The starting design was an 84-residue minibinder that set its first helix against 2-amino-4-hydroxy-6-hydroxymethyldihydropteridine pyrophosphokinase, a folate-pathway enzyme from Bacteroidota. All structures and binding effects described here were predicted by a model, and none is an experimental result.

Target sequence: MASVFLLLGSNLGNREQFLTDAIGRIESEIAPVLQASSVYQTQSWGNEGQPDYLNQVVLIKVELPPADLLAKLLHIENDLGRERREKWGSRVIDLDILFYGDKIIDQPGLHIPHPRLHLRRFTLEPLAEIAPDFIHPTQKKSVLQLKNDLNDVLIVKKL

Starting binder sequence: QLEPIRIRIRGNGVRVRLGDDSIEASYRTFERQIFRDPEIYPLFLAALERATIRVRDGDADIELHPESRAELEAFADFFELEIQ

A model of the two together, with the target as the first chain:
């Protein structure tokens, strides 16, 4: 079994309910959620106004290969977001793989660890809440160290 | 010679512009769509190496300079922008 950290995000509709629904689908279709971070709100302060994202990180353990896990996550996204299909619009739900154990995978459509997680406060804040000591396999730093090294000034508020 | 693709990142928002046409997205959506597209992601990384980039306190202005009509068309199609 591999420890997997997933990032859940929503910026359309009843965002907290969509996070809850996504967790329910992950538990029923993939694996029990062993830990979940608080929900974090990302606030915009630019003129390119977008609804604020809610973000949450969860830990699961799986035997599924990473590609099969991704396929299940995409299915859940499509199912929950069936009525909102605009590519560049607001998102009902996004489910991203942050880590799959210590694996490093760079394939078309499947990049693990997530290639940008170490650069984003909206990811590192919830991740550091539940896994501060986890070592990023390519950055060779703990999640807490990555968060403390951030230059990202985006406001992220724990709810 | 080819029209540049202009990307403006401000806070949680991103605007992508080609000539008079544009789209807006959240930064998270912008990254995710690029990351998940197996054709676009490597093209985008290569284009960033040639791009004009200005970064300031989490904000950024990026100009991608396509090297060919085919590259411009791939980005325009991906971003759902019309080539003028």
């Amino acid at each position: 079994m591999a420890s997997v950290f997933l990032l859940l995000g929503s910026n359309l509709g009843n965002r907290e309910q969509f996070l809850t629904d996504a967790i329910g689908r992950i538990e029923s279709e993939i694996a029990p959620v062993l830990q979940a971070s608080s929900v974090y709100q990302t606030q915009s302060w630019g003129n390119e106004g977008q609804p604020d994202y809610l973000n949450q990180v969860v830990l699961i353990k799986v035997e599924l290969p990473p590609a099969d896990l991704l396929a299940k996550l995409l299915h859940i996204e499509n199912d929950l977001g069936r009525e909102r299909r605009e590519k560049w619009g607001s998102r009902v739900i996004d489910l991203d793989i942050l880590f799959y154990g210590d694996k490093i995978i760079d394939q078309p459509g499947l990049h693990i660890p997530h290639p940008r997680l170490h650069l984003r406060r909206f990811t590192l804040e919830p991740l550091a809440e539940i896994a501060p000591d986890f070592i990023h396999p390519t950055q060779k730093k703990s999640v807490l160290q990555l968060k403390n090294d951030l230059n990202d000034v985006l406001i992220v508020k724990k709810l | 010679q080819l029209e540049p693709i202009r990307i403006r990142i401000r806070g949680n928002g991103v605007r992508v512009r080609l000539g008079d046409d544009s789209i807006e997205a959240s930064y998270r959506t912008f990254e995710r769509q690029i990351f998940r597209d197996p054709e676009i992601y490597p093209l985008f990384l290569a284009a960033l190496e040639r791009a004009t980039i200005r970064v300031r306190d989490g904000d950024a202005d990026i100009e991608l300079h396509p090297e060919s009509r085919a590259e411009l068309e791939a980005f325009a199609d991906f971003f759902e922008l019309e080539i003028q």

From that helix, binder R28, R32 and R36 reached an acidic patch formed by target E77, D94 and D96, while binder E31 paired with target R116 and R120. Binder I23, A25, F78 and F79, from the third strand and third helix, gathered around W88 in a target loop.

The first round tested R32V. Binder R32 had formed salt bridges with target E77, D94 and D96, while lying near the like charge of target R91. The edit was predicted to weaken binding, and the starting design remained the current lead. The variant could not be placed reliably on the target, but a short, uncharged valine would presumably leave those carboxylates without their partner.

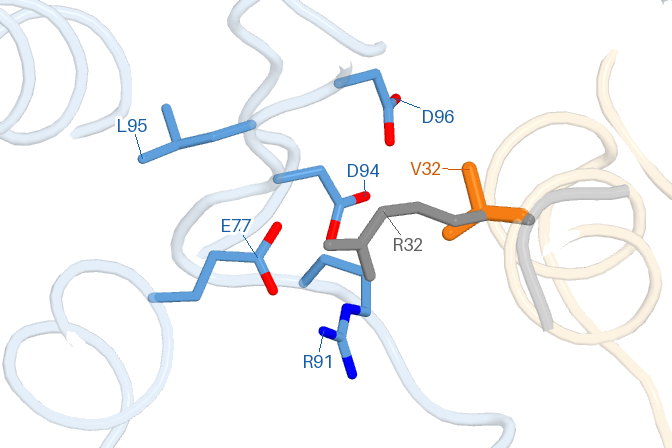
R32V is overlaid on the earlier design's pose near target E77, R91, D94 and D96, with the old side chain gray, the new one orange and target residues blue. These views use one predicted model apiece and draw its polar contacts as dashes; the text goes by what most predictions agree on, which may be fewer bonds.

Round two made Y41Q in the binder's second helix, where the tyrosine had rested against target H111. Computed binding went down, and the edit was dropped. No dependable bound structure emerged. A flexible glutamine was probably a poor substitute for a flat ring against the histidine.

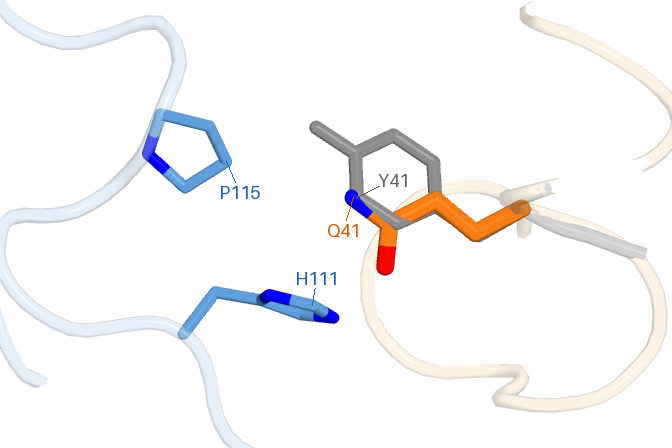
Y41Q is superimposed on the earlier design's pose beside target H111 and P115.

In round three, I23S changed a third-strand residue that had touched target W88. The variant scored below the current lead and was set aside. Its position on the target was uncertain, though serine would be expected to offer the indole ring much less nonpolar surface than isoleucine.

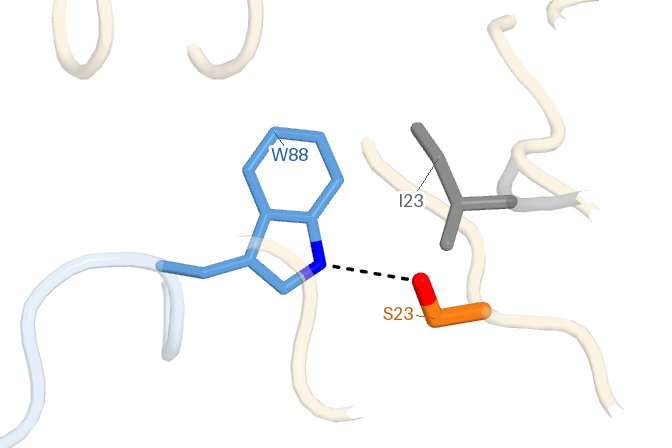
I23S is shown with target W88.

Round four introduced Y27L in the first helix. The tyrosine had hydrogen-bonded to target R116 and R120 and leaned on R120. This edit was predicted to improve binding, and the variant became the current lead. Leucine kept the contact with R120 but made no hydrogen bonds. Those bonds were apparently dispensable, and a smaller aliphatic group may have fitted more easily along the arginine.

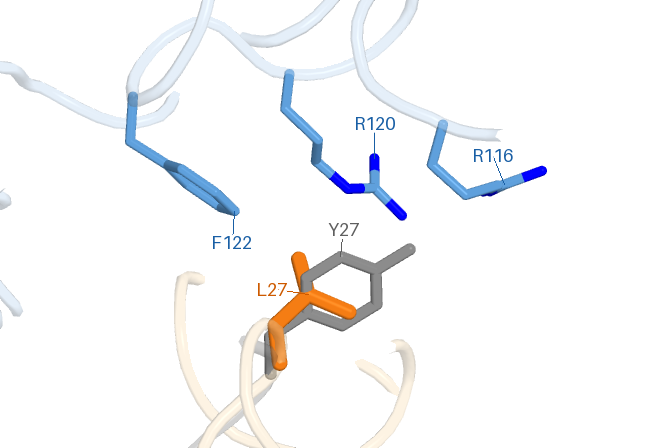
Y27L is shown among target R116, R120 and F122.

Round five combined N12S/R32T. In the current lead, binder loop residue N12 hydrogen-bonded to target S44 and touched L154, while binder R32 held its salt bridges to the acidic patch. The pair was predicted to be severely damaging and was discarded. The model gave no trustworthy arrangement of the complex. Loss of the arginine was a plausible cause, given round one, but the effect of N12S could not be separated from it.

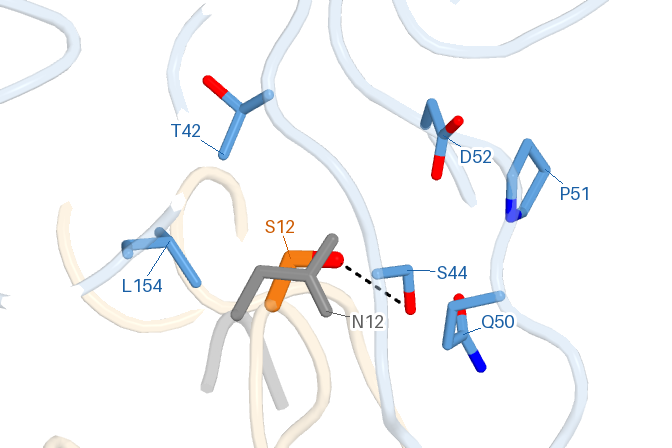
N12S is shown near target T42, S44, Q50 and L154.

Round six tried L27W, replacing the leucine that lay against target R120. Computed binding fell, so leucine stayed. Tryptophan still touched R120, while elsewhere binder R8 lost a salt bridge to target E48 and binder E24 lost a like-charge approach to the same residue. With both tyrosine and tryptophan scoring below leucine, the position seemed to suit a moderate aliphatic side chain better than an aromatic one.

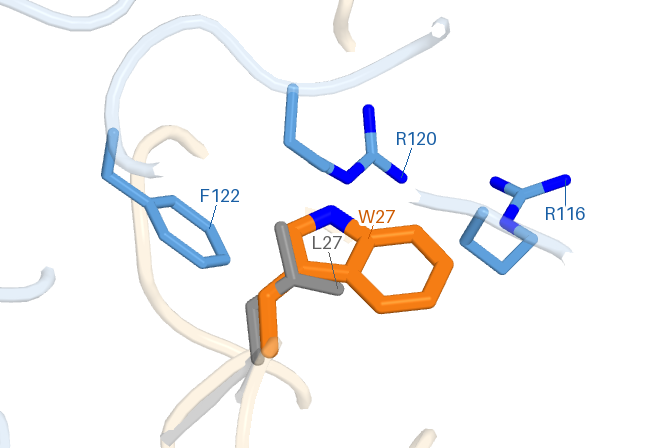
L27W is shown beside target R116, R120 and F122.

In round seven, R32Y put a tyrosine in place of the arginine that bridged target E77, D94 and D96. It was predicted to impair binding greatly, and the current lead was unchanged. No reliable contacts could be read from the variant. Tyrosine offered bulk and a hydroxyl group, but these apparently could not stand in for a positive charge among clustered carboxylates.

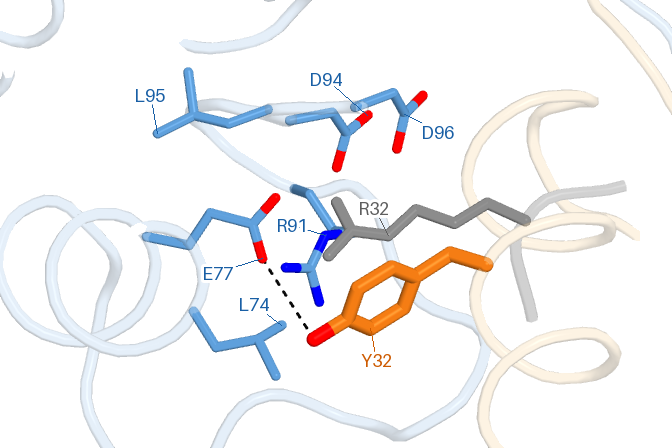
R32Y is shown with target L74, E77, R91, D94 and D96.

Round eight made R28Q/F35Y in the first helix. Binder R28 had touched target L7, Y53 and F122, hydrogen-bonded to N55 and the L7 backbone, and formed a salt bridge with D96. Binder F35 had lain against target H114, P115 and R116. Computed binding went up sharply, and both edits joined Y27L in the current lead.

Binder Q28 kept the contacts with target Y53 and F122 and the hydrogen bond to N55, giving up L7 and D96. Binder Y35 stayed against target H114 and P115 and added a hydrogen bond to D96. That aspartate thus exchanged one partner for another, while glutamine may have eased the crowding of positive charges along the helix. Neither edit was tested alone, so the gain belonged to the pair.

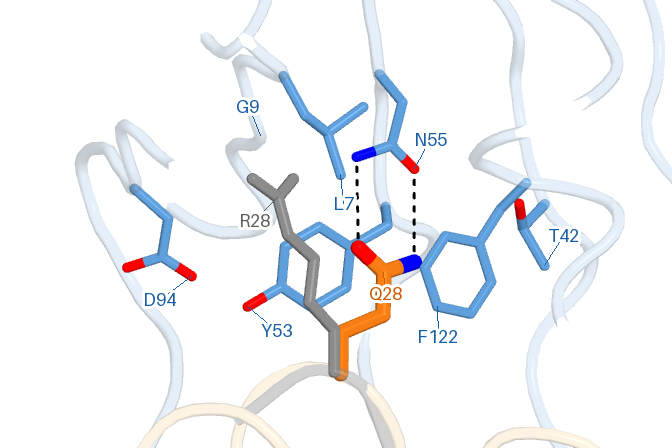
R28Q is shown among target L7, Y53, N55, D94 and F122.

Round nine tested Q28F, replacing the glutamine that touched target Y53 and F122 and hydrogen-bonded to N55. The variant scored far below the current lead and was not kept. Phenylalanine contacted target L7, Y53, D94 and F122 but made no bond to N55. Elsewhere, binder R36 gained a hydrogen bond to the backbone of target L95, and binder T29 lost contact with target W88. Broader packing probably could not repay the cost of putting a nonpolar ring beside N55 and D94.

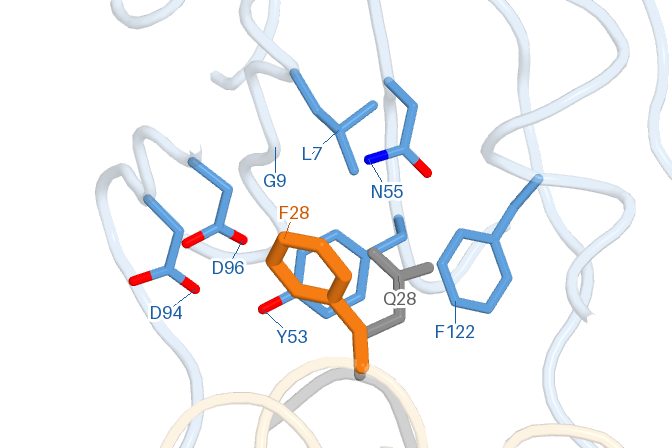
Q28F is shown with target L7, Y53, N55, D94 and F122.

Round ten made V55E in the binder's fourth strand, where the valine had no persistent contact with the target. The edit was predicted to be advantageous and was carried into the current lead. The glutamate had no lasting target partner either, although binder E31 now lay against target R120 and binder D57 against target V153. A small shift in seating was possible, but the contacts offered no direct explanation.

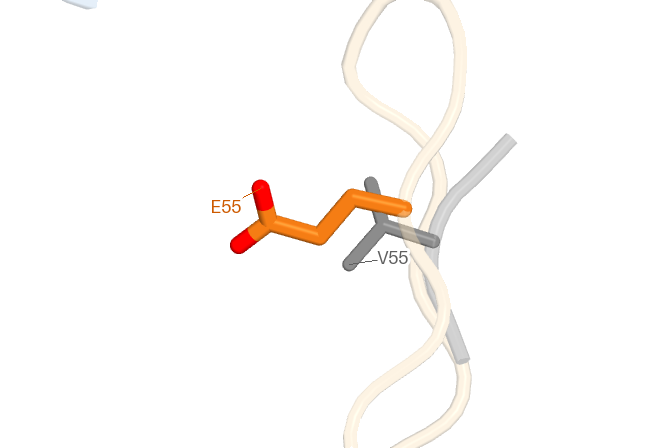
V55E is shown with no target residue near enough to be drawn.

Round eleven applied R32N. The arginine was still salt-bridged to target E77, D94 and D96, and lay closely against both aspartates. Computed binding dropped steeply, and the arginine was retained. Asparagine hydrogen-bonded to target D96 and H114 but could form no salt bridges. Other contacts shifted too: binder T29 lost target Y53 and W88, binder N12 moved from target L154 to Y53 and F122, and binder E24 gained a backbone hydrogen bond with target G89. Like the earlier replacements, this suggested that the site needed arginine's charge and reach.

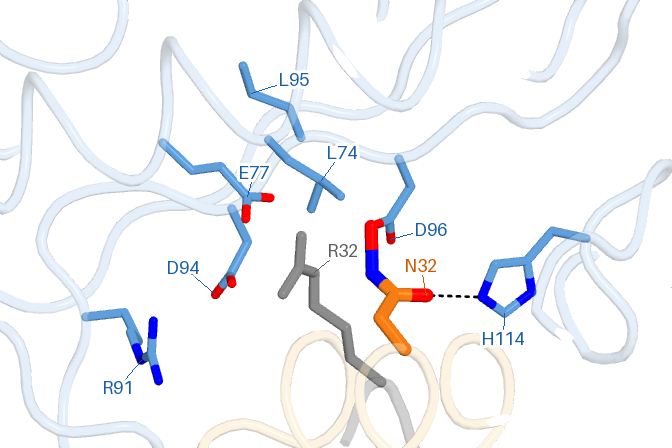
R32N is shown near target E77, R91, D94, D96 and H114.

Round twelve reversed two charges with E24R/E31R. Binder E24 had only grazed target G46, N47 and W88, whereas binder E31 had formed salt bridges with target R116 and R120. The combination was predicted to weaken binding greatly and was dropped. The model settled on no convincing complex. Repulsion between binder R31 and the target arginines was a likely contributor, although neither edit was isolated.

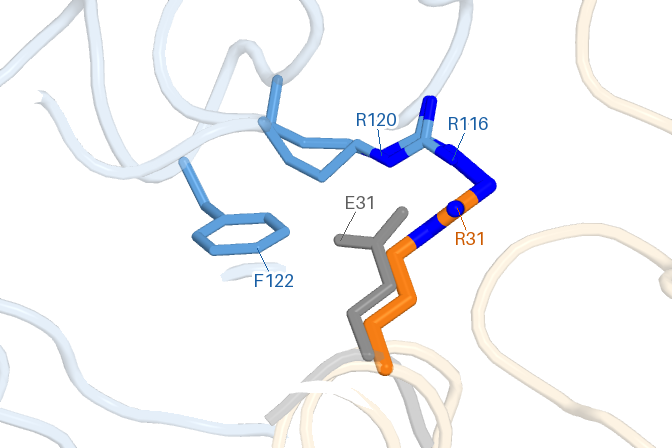
E31R is shown beside target R116, R120 and F122.

Round thirteen paired E31L/Y35T. Binder E31 had engaged target R116 and R120, and binder Y35 had hydrogen-bonded to target D96 while resting on H111, H114 and P115. This variant scored far below the current lead, which stood. Binder L31 touched target L117 and H118 instead, and binder T35 contacted only H114, with a hydrogen bond. Binder R36 gained a salt bridge to target E77, and the backbone of binder G58 bonded to target R120. These additions apparently did not offset the lost glutamate salt bridges and tyrosine contacts, though each edit's share remained unknown.

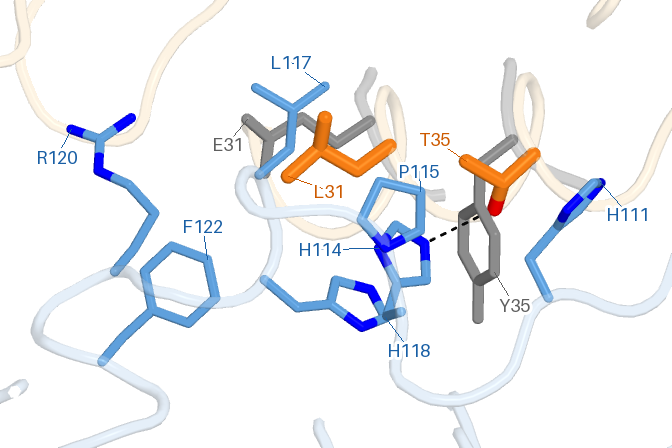
Y35T and E31L are shown with target H111, H114, P115, L117, H118 and R120.

In round fourteen, R36F replaced an arginine that formed a salt bridge with target D96. The edit was predicted to be highly damaging and was rejected. Phenylalanine settled against target H111 and H114, while neighbouring binder Y35 lost its hydrogen bond to D96 and its contact with H114. The new ring seemed both to remove a charge pair and to compete with the tyrosine for the same surface.

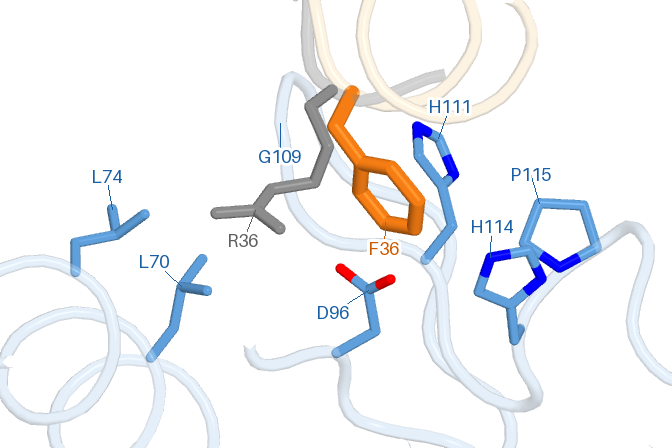
R36F is shown among target L70, L74, D96, H111 and H114.

Round fifteen tested T29W in the first helix. The threonine had hydrogen-bonded to target Y53 and touched W88 and R91. Computed binding went down by a wide margin, so threonine stayed. Tryptophan contacted target W88, R91 and D94 and bonded to the K87 backbone, but made no bond to Y53. Binder Q33 lost its own bond to that backbone, and contacts around binder N12 rearranged. The large indole probably disturbed a site better filled by a small polar residue.

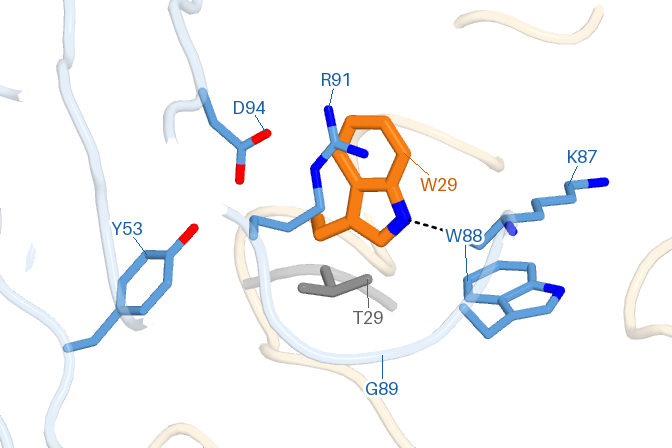
T29W is shown with target Y53, K87, W88, R91 and D94.

Round sixteen made Q28V, where the glutamine lay against target Y53 and F122 and hydrogen-bonded to N55. It was predicted to impair binding severely and was not adopted. Valine preserved the aromatic contacts but lost the hydrogen bond. Since large and small nonpolar replacements had both fared poorly, a polar group able to reach N55 appeared to matter.

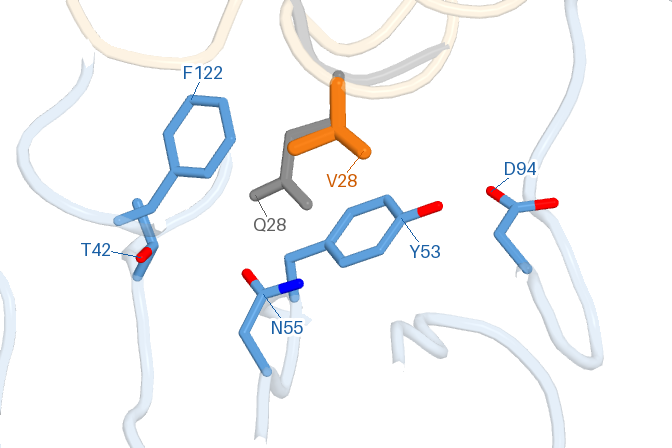
Q28V is shown near target T42, Y53, N55, D94 and F122.

The best design overall carried Y27L/R28Q/F35Y/V55E. It scored far above the starting design, and its interface was predicted with confidence.

Final binder sequence: QLEPIRIRIRGNGVRVRLGDDSIEASLQTFERQIYRDPEIYPLFLAALERATIRERDGDADIELHPESRAELEAFADFFELEIQ

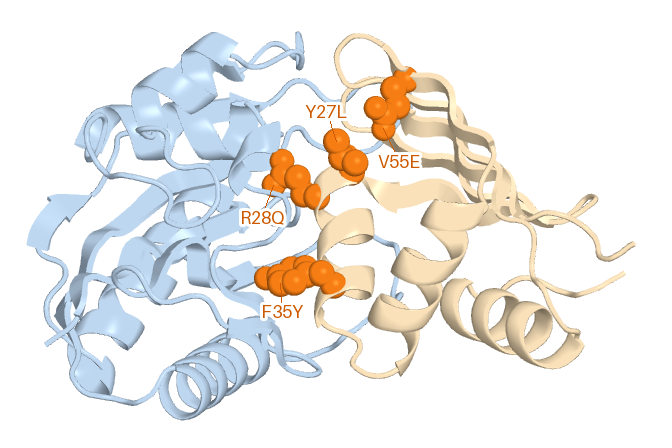
The whole final complex is shown with the target pale blue, the binder pale orange and the side chains that differ from the start as orange spheres.

The predictions favored a binder whose first helix matched the target's charges: arginine at position 32 for target E77, D94 and D96, and arginine at 36 for D96. Glutamate at 31 suited target R116 and R120, although it was only altered in paired edits. Around these charges, the preferred binder residues were leucine at 27 against target R120, a small hydrogen-bonding threonine at 29 for target Y53, and glutamine at 28 together with tyrosine at 35, bonding to target N55 and D96 respectively. Outside that helix, the model favored nonpolar isoleucine at 23 against target W88, aromatic tyrosine at 41 against target H111 and, for unclear reasons, glutamate at 55. The changes to avoid, by these predictions, were neutral residues at binder positions 32 and 36, nonpolar ones at 28, bulky aromatics at 27 and 29, and smaller polar replacements at 23 and 41.